The target is bacterial ribose-5-phosphate isomerase B.

Target sequence: MRVIAIGSDHGGYELKGVLLEYLKGKKTKVIDCGTFSSDTVDYPDIAKLVGSKVVSGEAEFGILICGTGIGICMSANKIRGIRAAVLYNDYAARMAKEHNDANIICFGGRTTEPDAAKQMIEVFMKSKFKGGRHQTRVDKIMSIEE

Starting minibinder: RTEEERAAEYRRMFRRLVRAARAAGDDVVVIPAPPDFPSSEAYLREHRRQTNAARRLGLTVILDFTN

This is the structural model for those sequences.
């Protein structure tokens, strides 16, 4: 049974609500890291909460949302062990898993249509990491943070 | 039954599960999501309050949609 961590700042709060409803329909288990209202919060704090659940293995992967997805993705990539990717179409969603073995996916709440975000999550969840030469490249990515 | 009455029932269930998890020495509490979650404002308000309280106790809250 999958466990997914999800978090957003205020700019992603509305989209987080839509994605929670989507995850309910998929019969998942969710660690909801907030935010829990539209009040202003700092997206790096949310990224740390979700990232910690992914690094610990409590969540299979994380979903992070801010206004554009960019800042929260940058924050997540500062966490040792995280490979975060901003998703902007279905091809990016497939490649983020297949080639990059992303463990956090990010969206912009102000820049991403809700149905598109749901579909990108669907594609990501159905995709499998391909290993082989892609593993070599992922290892090089991870060596950078050393 | 009103949304407030359902939210109060959710609060009682949530608090009961937190107490059981603590008594067992667990680091995790699993909360069955009620049918109206997350679309009910009363449930969302209660979820916020109870999740924050559980986290102050050192628990990870898992919201379970598998029913």
């Amino acid at each position: 049974m999958r466990v997914i961590a999800i978090g957003s700042d205020h700019g992603g709060y509305e989209l987080k609500g839509v994605l929670l409803e989507y995850l309910k329909g998929k019969k998942t288990k969710v660690i909801d890291c907030g935010t829990f209202s539209s009040d202003t919060v700092d997206y790096p704090d949310i990224a740390k909460l979700v990232g910690s659940k992914v690094v610990s293995g409590e969540a299979e992967f994380g979903i992070l949302i801010c206004g554009t997805g960019i800042g929260i993705c940058m924050s997540a990539n500062k966490i040792r062990g995280i490979r975060a990717a901003v998703l902007y179409n279905d091809y990016a969603a497939r490649m983020a898993k297949e080639h990059n073995d992303a463990n956090i996916i990010c969206f912009g709440g102000r820049t991403t249509e809700p149905d598109a975000a749901k579909q990108m999550i669907e594609v990501f969840m159905k995709s499998k990491f391909k290993g082989g030469r892609h593993q070599t490249r992922v290892d090089k990515i991870m060596s950078i943070e050393e | 039954r009103t949304e407030e009455e359902r939210a109060a029932e959710y609060r009682r269930m949530f608090r009961r599960l937190v107490r059981a998890a603590r008594a067992a020495g667990d680091d995790v509490v699993v909360i069955p999501a009620p049918p109206d979650f997350p679309s009910s404002e009363a449930y969302l308000r209660e979820h916020r309050r109870q999740t924050n309280a559980a986290r102050r106790l050192g628990l990870t809250v898992i919201l379970d949609f598998t029913n």

All structures and binding effects described here come from computation, not from measurement.

The first variant carries R48Q, in the binder's second helix, where the arginine rests against the target's F36. This variant is one to drop, as it is predicted to bind the target worse than the starting design. It has no reliable placement on the target. Arginine's long chain and flat, charged tip may cover an aromatic ring better than a shorter, neutral glutamine can.

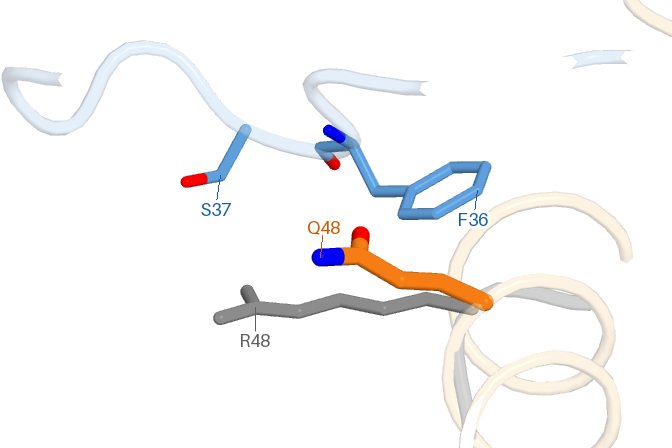
R48Q near the target's F36 and S37, with the old side chain gray, the new one orange and target residues blue. Each close-up shows one of several predicted models, with close polar atoms joined by dashes; a bond that most other predictions lack is treated as absent in the text.

P38F and V61W are tried together. The binder's loop residue P38 lies against the target's L20 and E21, while V61, in its second strand, only grazes the target's V30 and I31. Here's the takeaway for the pair: predicted binding deteriorates sharply. No convincing complex emerges. Both swaps add large rings and one removes a loop-stiffening proline, so crowding or a reshaped loop could be responsible.

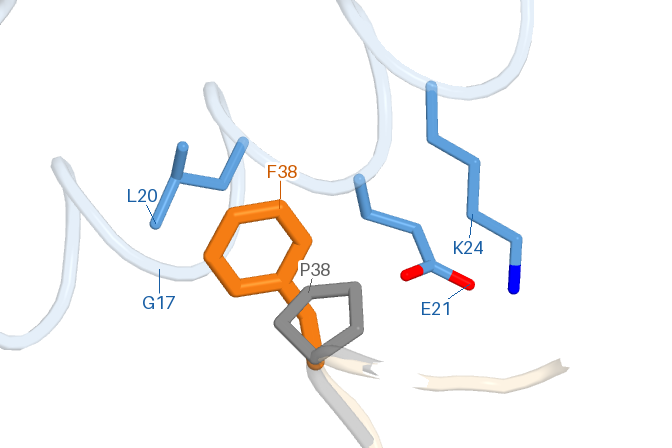
P38F with the target's G17, L20, E21 and K24.

P35E changes another proline in that binder loop, one whose backbone hydrogen-bonds to the target's K24. With P35E, the predicted affinity of the binder for the target falls. The docking becomes uncertain. A glutamate near a lysine looks attractive, but the existing bond uses the main chain, and proline's rigidity may be what presents it properly.

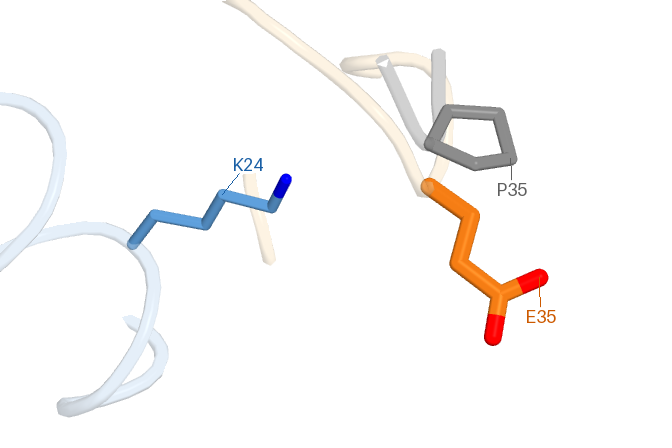
P35E beside the target's K24.

L63W sits in the binder's second strand, where the leucine pairs backbone to backbone with the target's V30. Computed for L63W: much weaker binding to the target. The binder finds no well-defined position. Tryptophan has the same main-chain groups to offer, so the likely difficulty is fitting a bulky aromatic side chain beside the paired strands.

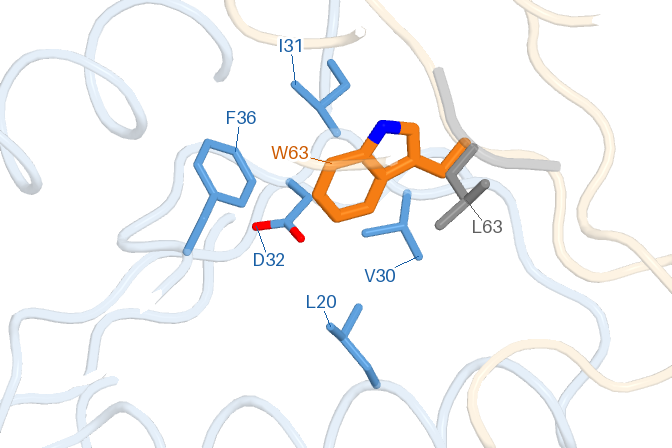
L63W among the target's L20, V30, I31, D32 and F36.

The next variant combines F37L and H47D. The binder's F37 makes a backbone hydrogen bond from the loop to the target's K24, and its H47, in the second helix, leans on the target's F36. When it comes to these two swaps, modelled binding gets much worse. There is no trustworthy pose to inspect. Losing the phenylalanine might loosen the loop, and the aspartate might be repelled by the target's nearby D32, but the two effects cannot be separated.

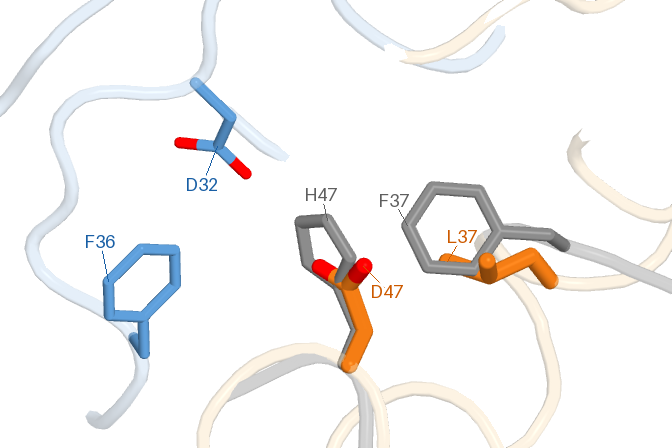
H47D and F37L, with the target's D32 and F36.

F65Y adds a hydroxyl to a ring just past the binder's second strand. F65 nestles against the target's K24 and V30 and shares a backbone hydrogen bond with its T28. Judged against the working design, still the starting sequence, this variant's predicted hold on the target is far looser. Its placement is unresolved. So strong a response to one hydroxyl suggests a snug site with no room or no partner for a polar tip.

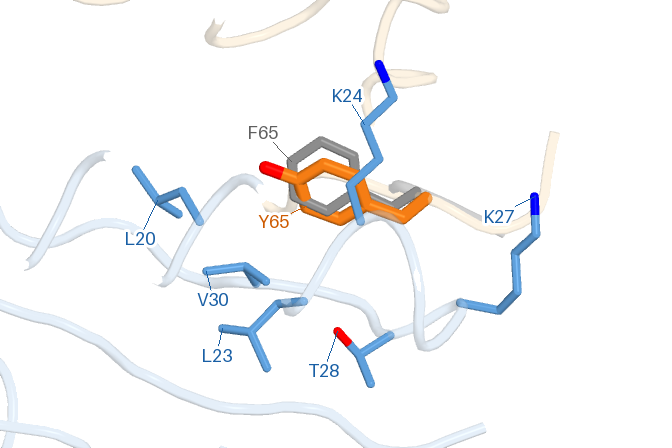
F65Y surrounded by the target's L20, L23, K24, K27, T28 and V30.

T66S removes a methyl group from the neighboring binder residue, which touches the target's M1 and K29. The T66S variant brings no gain and no loss to speak of in predicted binding, and it is not kept. The serine lies against the target's K27 instead, and the binder's F65 also reaches K27. This end of the chain seems able to trade one small contact for another.

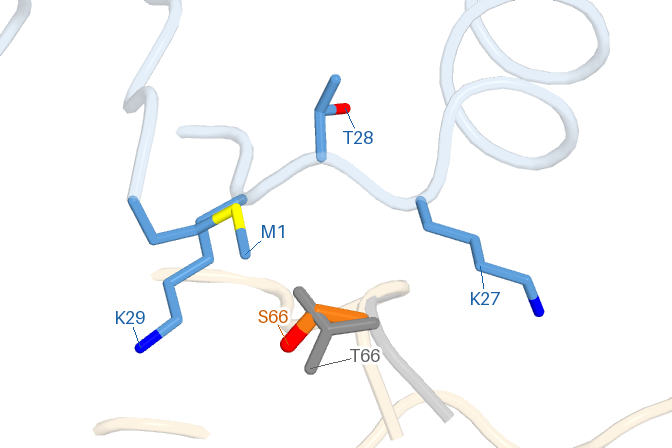
T66S with the target's M1, K27, T28 and K29.

F65L replaces the binder ring that lies on the target's K24 and V30 with a branched aliphatic side chain. The takeaway for F65L is that computed binding deteriorates greatly. No dependable arrangement of the two chains appears. Taken with the tyrosine result, this suggests that being hydrophobic is not enough here, and that the site favors the size and flat shape of phenylalanine.

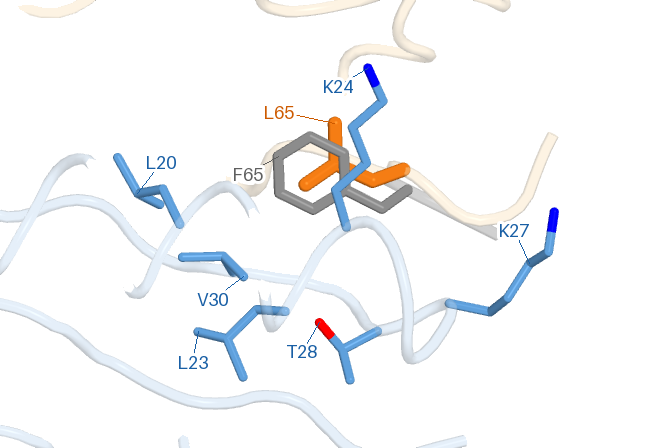
F65L amid the target's L20, L23, K24, K27, T28 and V30.

V28R and R55L come as a pair. V28, in the binder's first strand, has no consistent contact with the target. R55, in the second helix, hydrogen-bonds to the backbone of the target's D32 and touches C33. With these swaps, predicted affinity rises greatly, and the variant becomes the working design.

The new R28 forms a salt bridge with the target's E58, and L55 settles against the target's C33 and L49. The binder's H47, R48 and T51 all leave the target's F36, with R48 now meeting the target's Y13 and T51 its D32. The binder's V61 also gains a backbone hydrogen bond with D32, extending the strand pairing. A matched charge and a leucine on a nonpolar patch plausibly let the binder seat more closely, though neither swap can be credited alone.

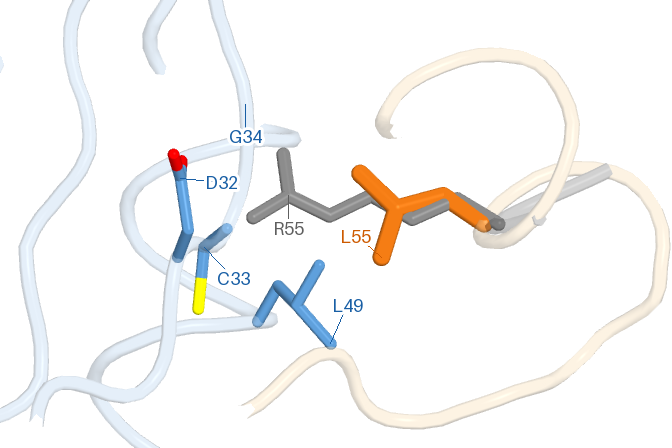
R55L with the target's D32, C33, G34 and L49.

P38T and F65I are then made on the new working design, where the binder's P38 touches the target's E21, and its F65 contacts the target's L23, K24 and V30 while keeping the backbone bond to T28. Computed for this combination: far weaker binding. The model cannot place the binder with confidence. Isoleucine probably shares leucine's shortcomings at position 65, although the lost proline may contribute too.

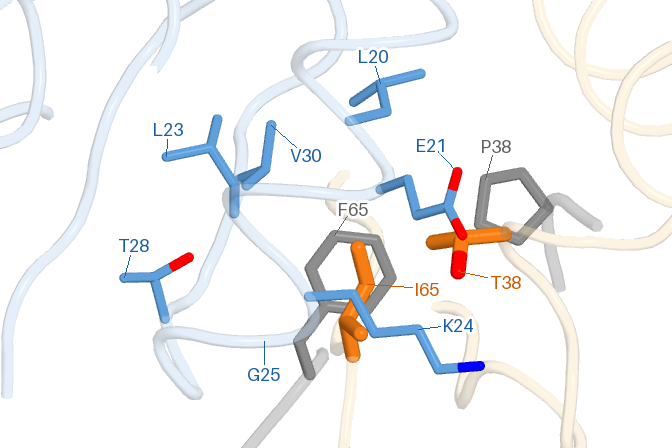
F65I and P38T, with target residues including L20, E21, L23, K24 and V30.

D64H alters a residue in the binder's second strand that lies against the target's K29. When it comes to D64H, predicted binding gets considerably worse. The complex is left poorly defined. Although the aspartate makes no clear salt bridge, its negative charge may complement the lysine in a way that a larger, mostly neutral histidine cannot.

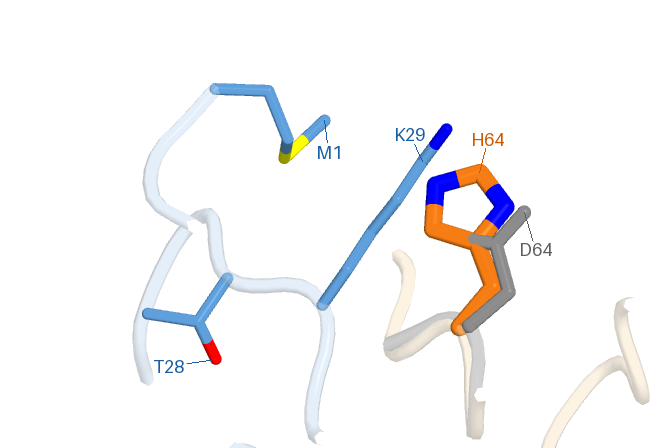
D64H near the target's M1, T28 and K29.

T51V exchanges a hydroxyl for a methyl group in the binder's second helix, where the threonine rests on the target's D32. Judged against the working design, the variant's modelled hold is firmer, so T51V is carried forward with V28R and R55L. The valine keeps the D32 contact, and the binder's F65 now also reaches the target's L20. The threonine had no hydrogen bond to the target, so a nonpolar group of the same shape may simply be cheaper to bury.

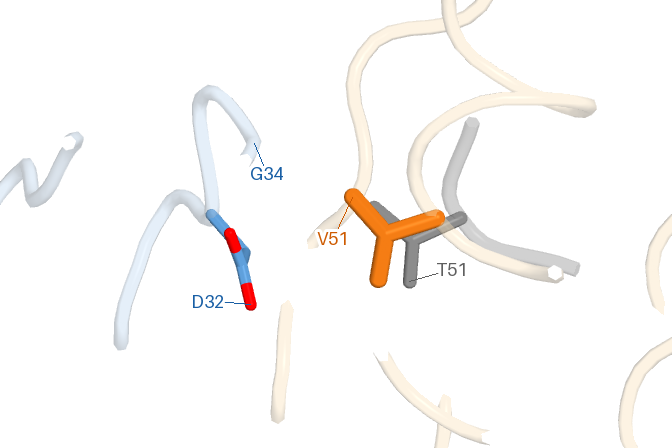
T51V beside the target's D32 and G34.

P38V is paired with L63Y. The binder's P38 touches the target's E21, and its L63 lies on the target's V30 and D32 while pairing with the V30 backbone. This variant is one to drop, with far worse predicted binding.

Y63 keeps the leucine's contacts, adding one with the target's L20 and a hydrogen bond to D32. The loop, however, shifts. V38 moves to the target's G17 and V18, the binder's F37 trades its bond to the target's K24 for one to E21, and the binder's D36 comes close to that same negatively charged glutamate. In the helix, L44 loses the target's G17 and H47 loses its hydrogen bond to D32. These disruptions seem to outweigh the tyrosine's additions, and either swap could cause them.

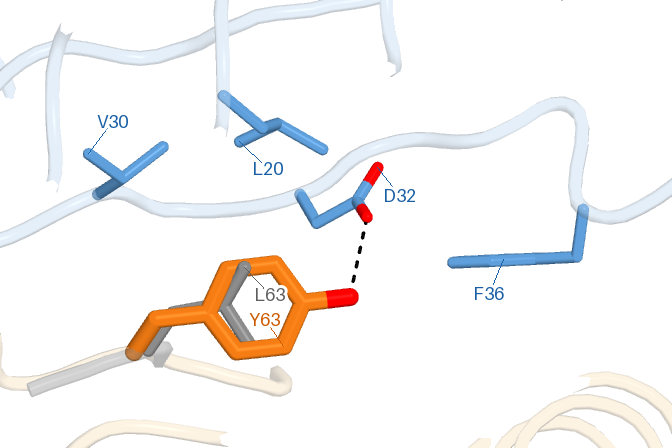
L63Y with the target's L20, V30, D32 and F36.

F65S puts a small polar residue in place of the binder ring that now touches the target's L20, L23, K24 and V30. Here's the takeaway for F65S: binding is predicted to deteriorate severely. No credible pose is found. Serine could still make the backbone bond to the target's T28, but it would leave most of the hydrophobic site unfilled.

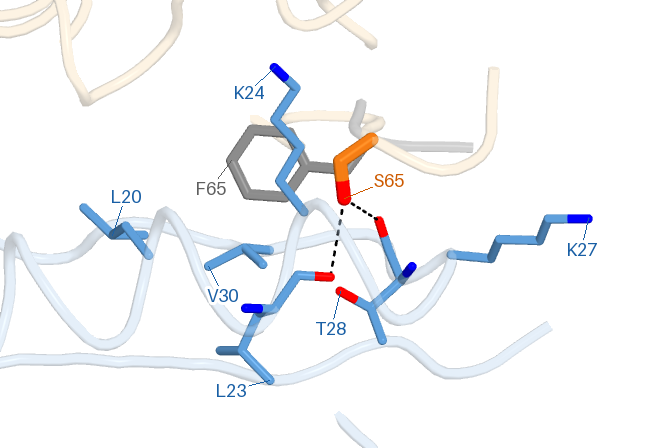
F65S among the target's L20, L23, K24, K27, T28 and V30.

R28L and N52L replace two polar binder residues. R28 forms the salt bridge with the target's E58, and N52, in the second helix, hydrogen-bonds to the backbone of the target's T35. With both leucines, expected affinity falls steeply. The binder's position becomes unclear. Leucine can make neither interaction, so the result fits a role for these polar contacts without showing which matters more.

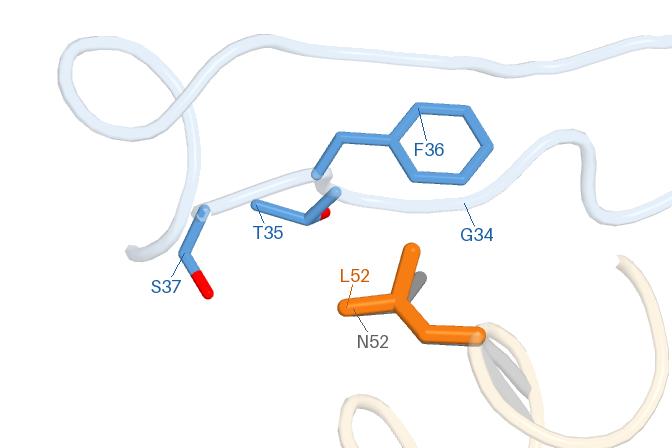
N52L near the target's G34, T35, F36 and S37.

L44N changes a residue in the binder's second helix that lies against the target's G17 and bonds to Y13 through its backbone. Computed for L44N: much weaker binding to the target. The asparagine keeps no lasting contact, the binder's R48 loses the target's T35, and its F65 loses the target's L20. Glycine leaves an open spot on the target helix, which leucine probably covers better than a polar amide does.

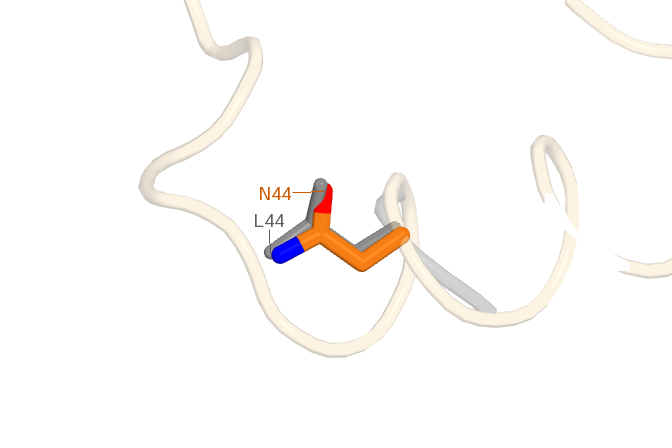
L44N, with no target residue close enough to be drawn.

H47Y enlarges a binder helix residue that now hydrogen-bonds to the target's D32. As for H47Y, modelled binding gets much worse. The tyrosine keeps a bond to D32 and touches the target's F36, as do the binder's R48 and V51, while its T60 picks up the target's I31. Meanwhile the binder's P34, L44 and R48 lose the target's K24, G17 and Y13, respectively. The longer ring appears to tip the binder toward F36 and away from the target helix.

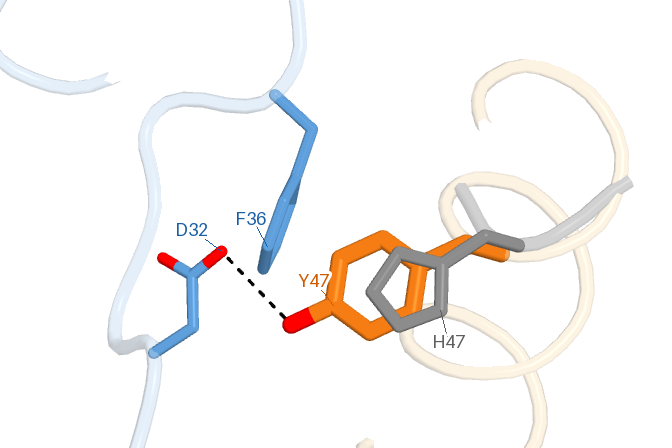
H47Y with the target's D32 and F36.

N52Q comes with V61A. The binder's N52 bonds to the backbone of the target's T35, and its V61 pairs backbone to backbone with the target's D32. Judged against the working design, this variant's predicted hold is far looser. Q52 lies on the target's F36 without the T35 bond, and A61 merely brushes the target's V30, I31 and D32. The binder's P34, P35 and F37 all lose their bonds to the target's K24, despite new contacts from Y43 to K24, V51 to F36 and T60 to I31. Either the longer amide or alanine's weaker preference for strands could have shifted the binder.

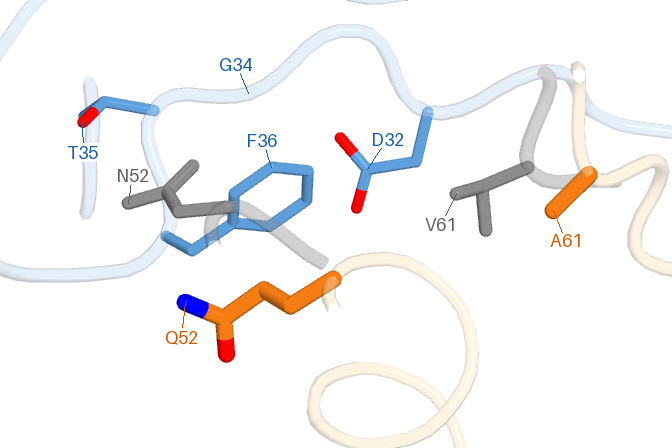
N52Q and V61A, with the target's D32, G34, T35 and F36.

The best design overall carries V28R, T51V and R55L. It is predicted to bind far better than the starting design, and its interface is modelled with confidence.

Final sequence: RTEEERAAEYRRMFRRLVRAARAAGDDRVVIPAPPDFPSSEAYLREHRRQVNAALRLGLTVILDFTN

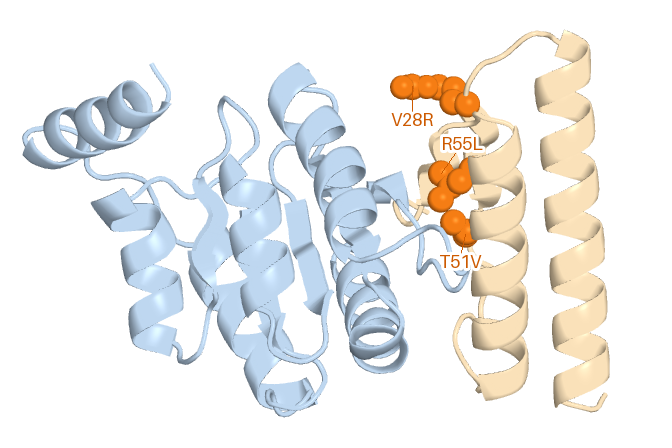
The whole final complex, with the target pale blue, the binder pale orange and the side chains that differ from the start as orange spheres.

The predictions favor a binder that pairs its backbone with the target's T28, V30 and D32, here through F65, L63 and V61. Position 65 wants phenylalanine, set among the target's L20, L23, K24 and V30, and both smaller side chains and an added hydroxyl fare poorly. Leucine is preferred at 63 and aspartate at 64, beside the target's K29, while 66 accepts serine or threonine.

Along the binder's second helix, the predictions favor nonpolar side chains at L44 over the target's G17, V51 against D32, and L55 against C33 and L49. The preferred polar contacts run from the binder's H47 to D32, N52 to the T35 backbone and R28 to E58, though the evidence for positions 28, 52 and 55 comes only from paired swaps. Arginine at 48, tested only in the starting design, does better than glutamine.

The binder loop that offers backbone bonds to the target's K24 is best left with its prolines. Larger aromatics at 47, 61 and 63 appear only in variants with weaker predicted binding. Extra contacts are no guide on their own, especially when they draw the binder toward the target's F36 at the expense of Y13, G17 and K24.